# Sequence changes in a nanobody designed against Mini-ribonuclease 3

The target was Mini-ribonuclease 3, an RNA-cleaving enzyme from Bacillota, in a sequence that may represent only one domain. The site was largely helical, with an adjoining loop, and mixed hydrophobic side chains with charged and polar ones. The binder was a 118-residue nanobody (VHH), numbered sequentially along its chain rather than by an antibody scheme. All structures and binding effects described here were computed, not measured.

Target sequence: MDNQSLEPRGIKPEESPSLVLAYIGDAVYELAVREYLVQRGMVKVNQLHRTAVKYVRAGAQAKALFSLEDKLSEEEMAVVRRGRNAKSGTPPKGACVLEYRHATALEALIGYLYFKERHERVREIISMAVNEISRQ

Starting nanobody: QVQLQESGGGLVQAGGSLRLSCAASGTISRIYSSGWYRQAPGKEREFVATIFDDGNTNYADSVKGRFTISRDNAKNTVYLQMNSLKPEDTAVYYCAVLARSGDVNLYWGQGTQVTVSS

Folding the sequences together gives this model.
């Protein structure tokens, strides 16, 4: 049975804190990266983990965001700016602080679009990010 | 291509002050963030301070209240004002800049020695 009527309500991403959006976007992005790697035939879990780090680390996400900026709508750029300006706690160990806030902004954008149920756009943004990171 | 030129290091007595400068030059279309790291002998490089393109700053706990990062956008220069220096602040200080020069890259300076004597 299709349970579309059971979807959670009440969170409007325009009203959500940027760090909450980034929290969700982090998971969405990492899932997509893992799917991408599995679809390319990678089946050893330790190899998957090591390769996934290339895509999910703050530096890679920051570079991906900067490559996308001229392809974002005004609405999307507003989300990015809000995410970049959000105060965050201590960066994860090993993360470059210069890059971390920009990585958070990319994740906030993905979380925003995910809550807006703009799933085709989520796939497009993540595909462009993955392609940019792979090119490097 | 981006080149970073650090200056302002040296020897200073405990309790003293130094001001480090890092001038970025070359083909720069945008700077996204700038900062300082340091590395003492036998230790890993550690974060000191960052300033982002929106003006927000972040500091390591060990330097809060004593160090101030600032920036002159017209000169593409980032500064670290270091007050109340302690012998444990002795390290090579590295400037880091996240910038677009065609592609976006993280650029590092060659480092400047800061030595704080008792």
């Amino acid at each position: 049975m299709d349970n579309q009527s059971l979807e959670p309500r009440g969170i409007k991403p325009e009203e959500s804190p940027s760090l909450v959006l980034a929290y969700i976007g982090d998971a969405v992005y990492e899932l997509a990266v893992r799917e991408y790697l599995v679809q390319r035939g990678m089946v050893k879990v330790n190899q998957l983990h090591r390769t996934a780090v290339k895509y999910v680390r703050a530096g890679a996400q920051a570079k991906a965001l900067f490559s996308l900026e001229d392809k974002l709508s005004e609405e999307e750029m507003a989300v990015v700016r809000r995410g970049r300006n959000a105060k965050s706690g201590t960066p994860p160990k090993g993360a470059c602080v210069l890059e971390y806030r920009h990585a958070t902004a990319l994740e906030a954008l993905i979380g925003y679009l995910y809550f807006k149920e703009r799933h085709e756009r989520v796939r497009e943004i993540i595909s462009m990010a993955v392609n940019e990171i792979s090119r490097q | 291509q981006v080149q970073l030129q650090e200056s302002g290091g040296g020897l200073v007595q405990a309790g003293g002050s130094l001001r480090l400068s890092c001038a970025a030059s070359g083909t720069i279309s945008r700077i996204y963030s700038s900062g300082w790291y340091r590395q003492a002998p036998g230790k890993e490089r550690e974060f000191v301070a960052t300033i982002f393109d929106d003006g927000n700053t972040n500091y390591a706990d060990s330097v809060k209240g004593r160090f101030t990062i600032s920036r002159d956008n017209a000169k593409n220069t980032v500064y670290l004002q270091m007050n109340s220096l302690k012998p444990e602040d002795t390290a090579v200080y590295y400037c880091a800049v996240l910038a677009r020069s065609g592609d976006v890259n993280l650029y590092w300076g060659q480092g400047t020695q800061v030595t704080v004597s008792s």

In the starting model, binder Tyr32, Leu98 and Val104 lay against target Phe66, while binder Ser33 and Thr50 met target Leu98. Binder Arg30 and Asp103 formed salt bridges with target Glu69 and Arg135, respectively. Each mutant was built on and compared with the best design so far, called the template. All changes were in the binder.

## D53E

After D53E, the predicted affinity for the target was higher. In CDR2, Asp53 had only grazed target Arg84, and the longer Glu53 found no steady partner. Binder Thr50 gained packing on target Val97, while CDR3 lost polar contacts with target Phe66 and Arg135. The contacts did not readily explain the gain. This mutant became the template.

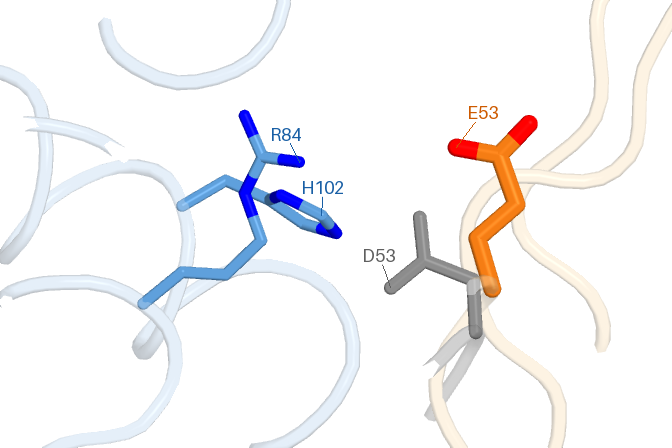
D53E near target Arg84 and His102, with the old side chain gray, the new one orange and target residues blue. The close-ups each come from a single predicted structure, whose polar contacts are dashed; the text follows the consensus of the predictions, so the two can differ.

## N56W and V104D

Once N56W and V104D were made, the modelled interaction was severely undermined. Trp56 in CDR2 rested on target Asn85, as Asn56 had. In CDR3, Asp104 still touched target Phe66 but lost valine's packing and backbone hydrogen bond with target Lys63. A carboxylate beside an aromatic ring was a plausible liability, although the changes were not separated. The template was kept.

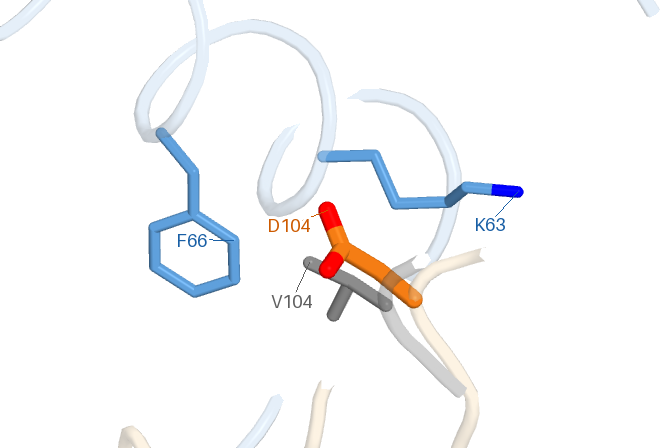
V104D with target Lys63 and Phe66.

## D54Q and R100G

For D54Q with R100G, binding was expected to fall sharply. Asp54 in CDR2 had hydrogen-bonded to target Asn85, whereas Gln54 merely brushed that residue and Arg84. Gly100 gave up arginine's faint contact with target Phe66. Removing an acid near a target arginine, or loosening CDR3 with glycine, could have been responsible. Neither change was retained.

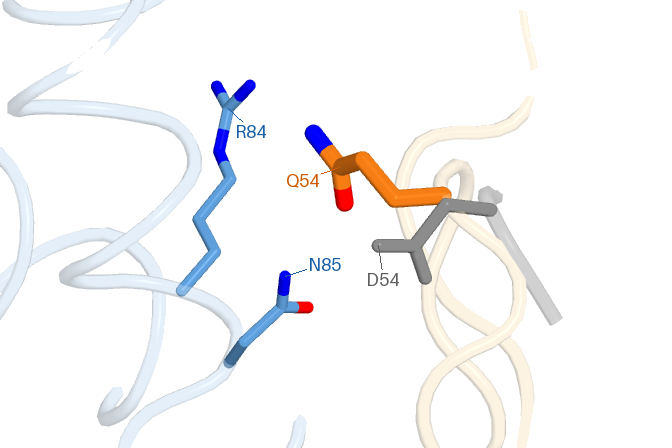
D54Q with target Arg84 and Asn85.

## Y32D and S33D

Incorporating Y32D and S33D was predicted to reduce affinity greatly. In CDR1, Tyr32 had lain on target Phe66, and Ser33 had touched target Leu98 and hydrogen-bonded to its backbone. The mutant could not be placed reliably on the target, perhaps because adjacent carboxylates were costly to bury against these nonpolar residues. It was set aside.

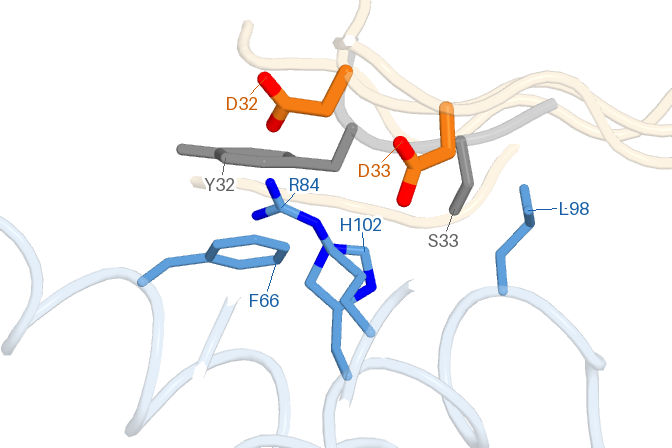
Y32D and S33D with target Phe66, Arg84, Leu98 and His102.

## Y32E and G35R

The Y32E and G35R mutant was predicted to bind far less avidly than the template, and its binding mode was uncertain. Glu32 put a charge in place of the ring that had covered target Phe66. Arg35 added bulk and charge to CDR1 where glycine had just reached target Leu98. Either might have disrupted the fit, and the template stood.

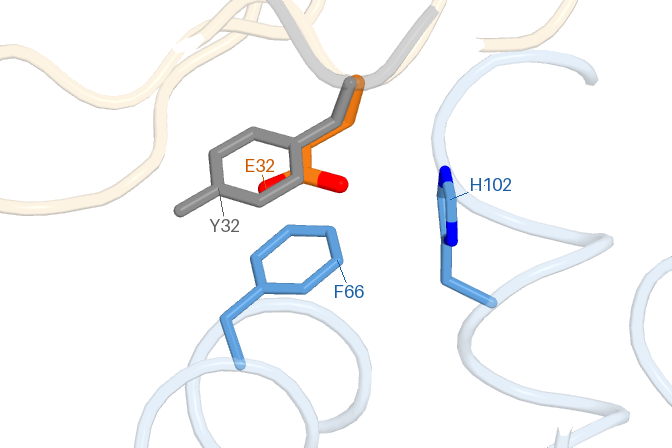
Y32E with target Phe66 and His102, with the mutant overlaid on the template's pose.

## Y32Q and F52Y

Relative to the template, Y32Q with F52Y gave a poorer predicted binder. Gln32 stayed on target Phe66 and added hydrogen bonds to target Glu69 and His102. In CDR2, Tyr52 kept phenylalanine's contact with target His102 but exchanged Arg101 for Arg84. Binder Ser33 lost its hold on target Leu98. The new hydrogen bonds apparently did not offset the rearrangement, and both changes were dropped.

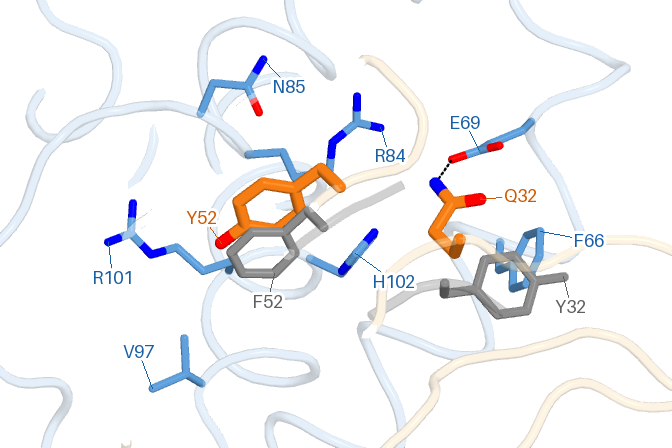
Y32Q and F52Y with target Phe66, Glu69, Arg84, Arg101 and His102.

## S33A and S34A

After S33A and S34A, the computed affinity was higher. Ala33 still packed against target Leu98 but lacked serine's hydrogen bond to its backbone. Ala34, like Ser34, scarcely reached that leucine. No contact was gained, so the reason was unclear, though small nonpolar side chains may have suited this hydrophobic spot. Both CDR1 changes entered the template.

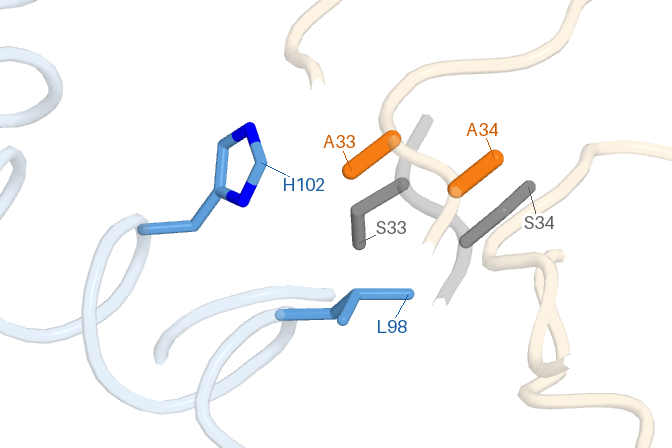
S33A and S34A with target Leu98 and His102.

## N56D

Once N56D was made, the predicted interaction was greatly weakened. Asp56 kept asparagine's packing on target Asn85, and added a hydrogen bond to it and a salt bridge with target Arg84. However, binder Asp54 lost its bond to Asn85, and binder Glu53 approached target Glu69. The new contacts did not explain the decline; crowding another acid into CDR2 was one possible cause. Asn56 was kept.

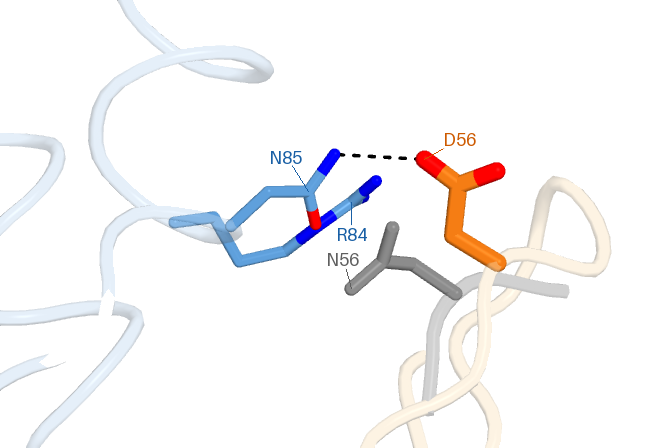
N56D with target Arg84 and Asn85.

## A33L and V104I

For A33L with V104I, binding was expected to fall steeply. Ala33 had fitted against target Leu98 and Val104 against target Phe66, but the mutant had no dependable docked arrangement. Both replacements were hydrophobic and larger, suggesting that at least one position lacked spare room. The template was unchanged.

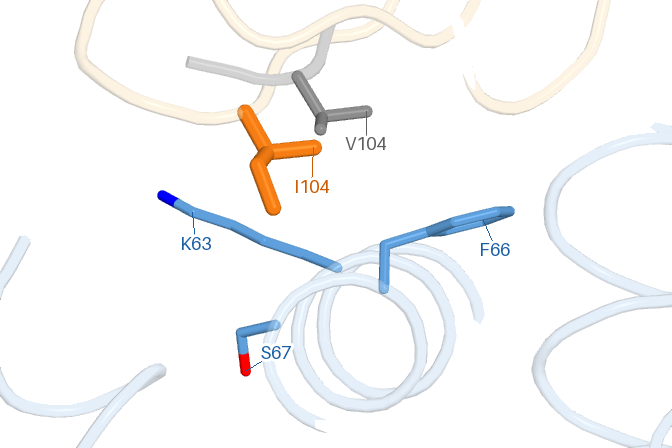
V104I with target Lys63, Phe66 and Ser67.

## V97L

Incorporating V97L was not predicted to alter affinity appreciably. At this binder position near the base of CDR3, valine and leucine alike made only marginal contact with target Leu98. The extra carbon seemingly found nothing useful to cover, and the change was not carried forward.

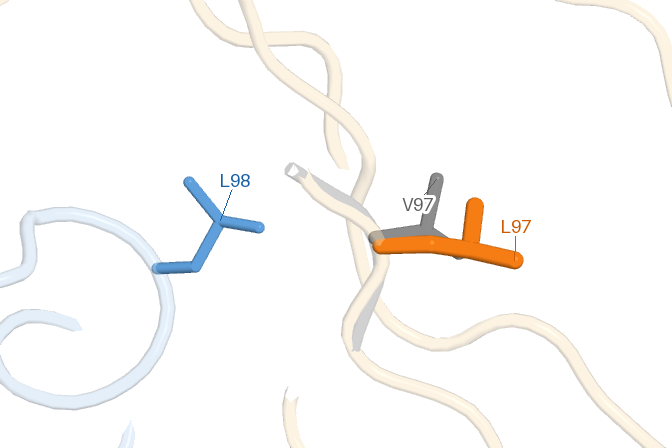
V97L with target Leu98.

## L98M and R100D

The L98M and R100D mutant was expected to bind much less avidly than the template. In CDR3, Met98 reproduced leucine's packing on target Phe66, Leu98 and Glu99. Asp100 lost arginine's light contact with target Phe66 and Ser67, while binder Asn105 gained a hydrogen bond to target Lys63. Reversing the charge near target Glu69 was a plausible but unisolated cause. Neither change was adopted.

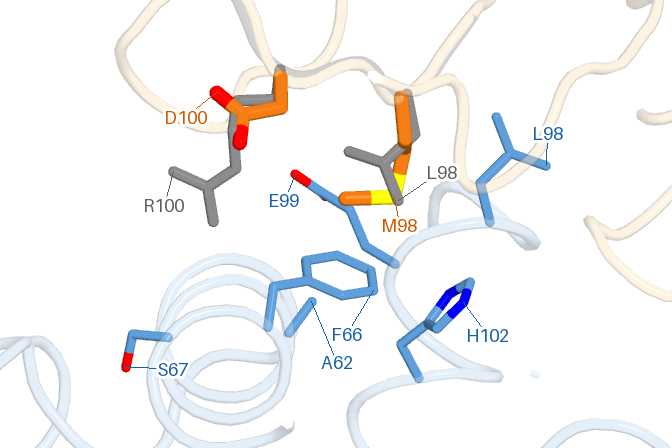
L98M and R100D with target Phe66, Ser67, Leu98 and Glu99.

## Y32L and N56W

Relative to the template, Y32L with N56W gave a better predicted binder. Leu32 took over tyrosine's packing on target Phe66, and Trp56 extended asparagine's contact with target Asn85 to Arg101, where an indole could lie along the arginine. Binder Arg100 regained a hydrogen bond to the backbone of target Phe66, and framework Trp108 reached target Cys96, although binder Asp54 lost its bond to Asn85.

Neither change could be credited alone, but this second result with Trp56 pointed to V104D as the earlier liability. Both changes joined the template.

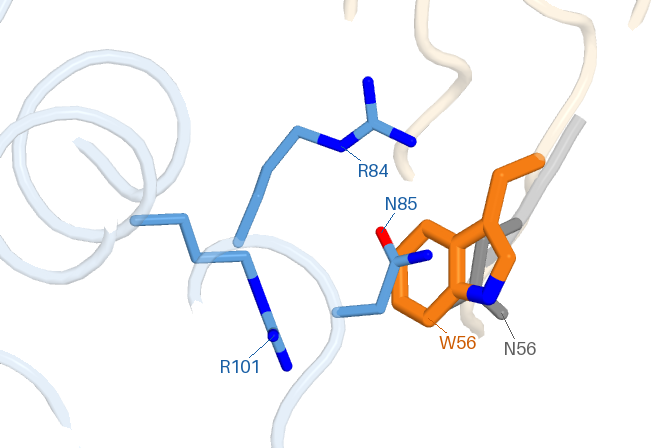
N56W with target Arg84, Asn85 and Arg101.

## L32V and N58R

After L32V and N58R, the predicted affinity was much lower, and no convincing complex emerged. Leu32 had covered target Phe66, and Asn58 in CDR2 had skimmed target Arg101. The shorter valine may have reached the ring poorly, or Arg58 may have been repelled by target Arg101 and Lys87. The template was retained.

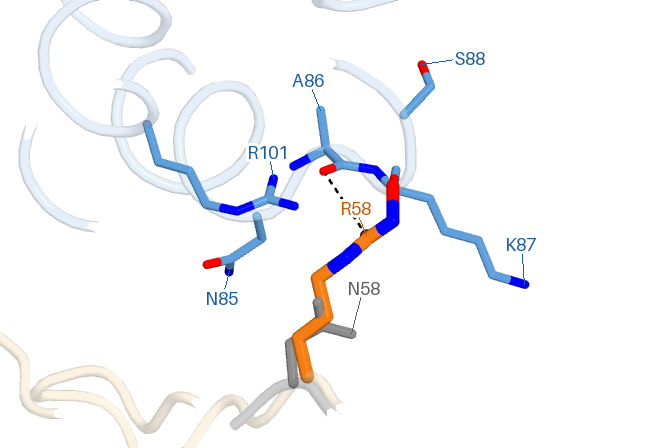
N58R with target Asn85, Lys87 and Arg101.

## V104L

Once V104L was made, the modelled interaction was strongly undermined. Leu104 packed on target Phe66 as valine had, but binder Arg100 exchanged its hydrogen bond to that residue's backbone for simple packing. Binder Lys64 also came near the like-charged target Lys87. This lone change suggested that extra bulk at position 104 shifted the interface, even with hydrophobicity preserved. Val104 stayed.

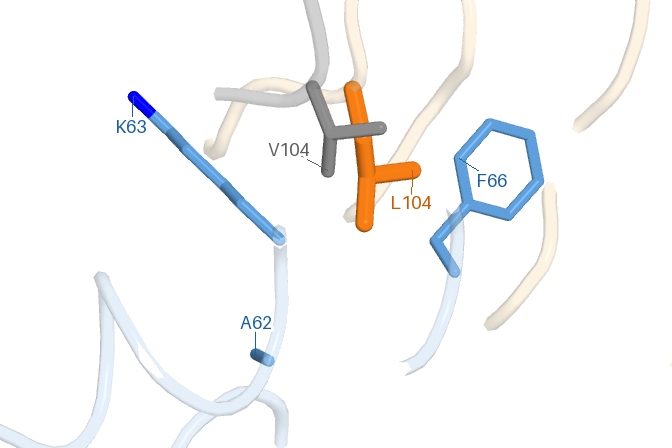
V104L with target Ala62, Lys63 and Phe66.

## W56G and V104P

For W56G with V104P, binding was expected to drop heavily, and the pose was uncertain. Glycine removed the indole that had covered target Asn85 and Arg101. Proline replaced the valine on target Phe66 and may have distorted the CDR3 backbone. Their effects could not be separated, and neither was kept.

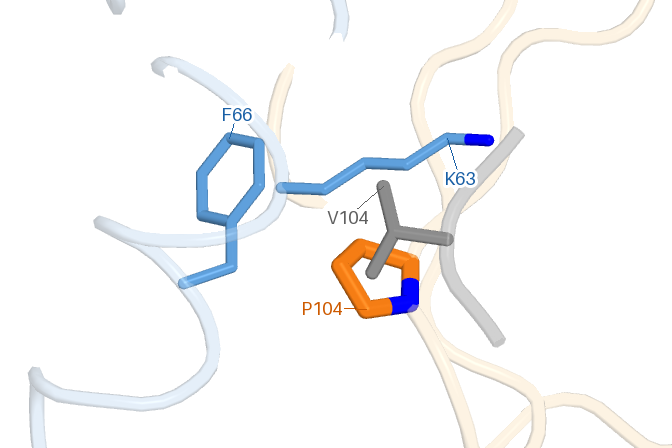
V104P with target Lys63 and Phe66.

## D54L and V104P

Incorporating D54L and V104P was predicted to cut affinity severely, again without a reliable pose. In the template, Asp54 formed a salt bridge with target Arg84, which leucine could not supply, and Val104 rested on target Phe66. The recurrence cast suspicion on proline, though each mutant containing it had also lost a CDR2 contact residue. The template stood.

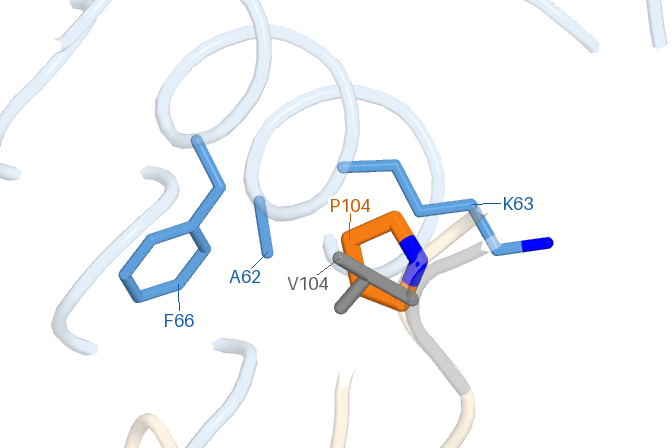
V104P with target Ala62, Lys63 and Phe66, with the mutant overlaid on the template's pose.

## N58V and R100A

The N58V and R100A mutant was predicted to bind less avidly than the template. Val58 packed on target Arg101, which asparagine had hardly reached. Ala100 touched target Phe66 but lost arginine's hydrogen bond to its backbone and salt bridge with target Glu69. Binder Asp103 also parted from target Arg135. The added packing seemingly did not repay these polar losses, and the mutant was set aside.

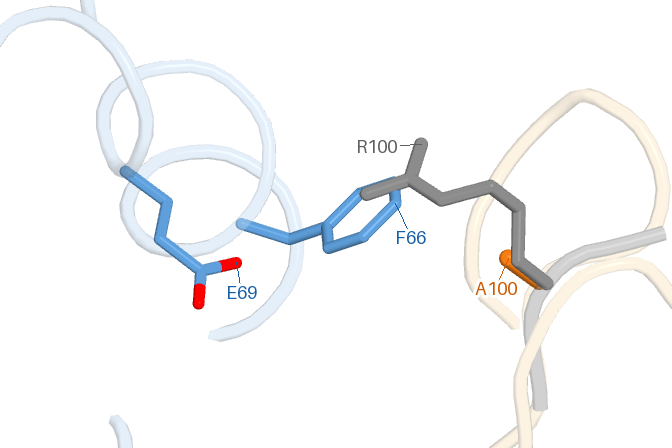
R100A with target Phe66 and Glu69.

## R100Q

Relative to the template, R100Q gave a poorer predicted binder. Gln100 lay against target Phe66, but made neither the backbone hydrogen bond nor the salt bridge with target Glu69. With no accompanying change, the result suggested that arginine's reach and positive charge mattered here. Arg100 was retained.

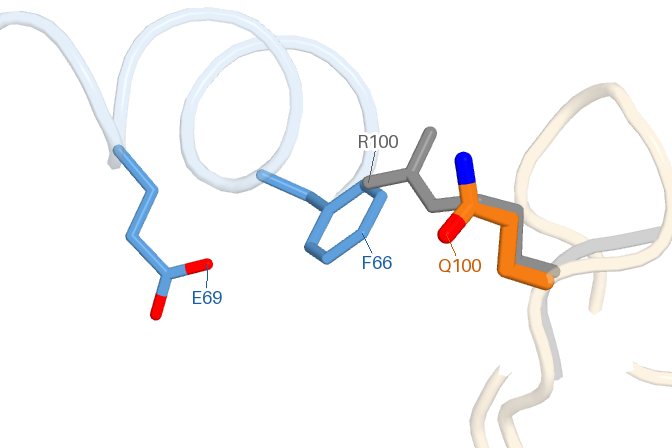
R100Q with target Phe66 and Glu69.

## The resulting design

The best design carried Y32L, S33A, S34A, D53E and N56W. It was predicted to bind far better than the starting nanobody, with a confidently modelled interface.

Final nanobody: QVQLQESGGGLVQAGGSLRLSCAASGTISRILAAGWYRQAPGKEREFVATIFEDGWTNYADSVKGRFTISRDNAKNTVYLQMNSLKPEDTAVYYCAVLARSGDVNLYWGQGTQVTVSS

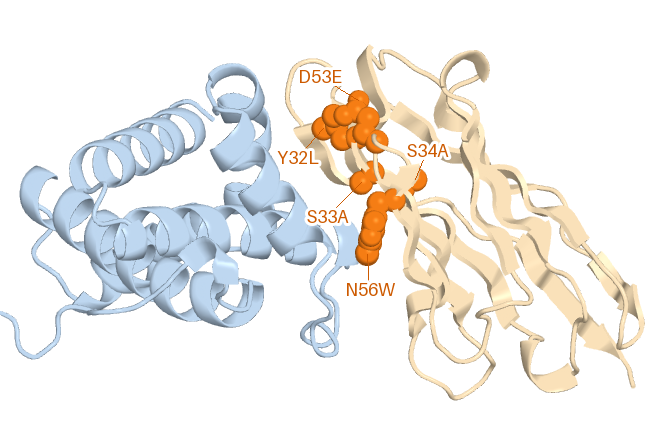
The whole final complex, with the target pale blue, the binder pale orange and side chains that differ from the start as orange spheres.

## What the predictions favored

The predictions favored closely fitting nonpolar side chains on the target's hydrophobic residues: binder Leu32 and Val104 on target Phe66, and binder Ala33 and Leu98 on target Leu98. Framework Tyr37, Phe47 and Trp108, which were never varied, covered target Val97 and Cys96.

Beside this patch, binder Phe52 and Trp56 laid aromatic rings against the target surface formed by Arg84, Asn85, Arg101 and His102. Complementary charges ringed the site, with binder Arg30 and Arg100 meeting target Glu69, and binder Glu44, Asp54 and Asp103 meeting target Lys93, Arg84 and Arg135, respectively. Of these pairings, only that of Arg100 was probed by a lone change. Glu53 was preferred to aspartate for no evident reason.

The predictions argued most directly against enlarging Val104, neutralizing Arg100 or placing aspartate at position 56. Paired changes also cautioned against acids at positions 32, 33 and 104, bulk at 33 and 35, arginine at 58 and proline at 104. Overall, they favored side chains of the right size that preserved the surrounding fit, and an added hydrogen bond or salt bridge did not by itself signal a better design.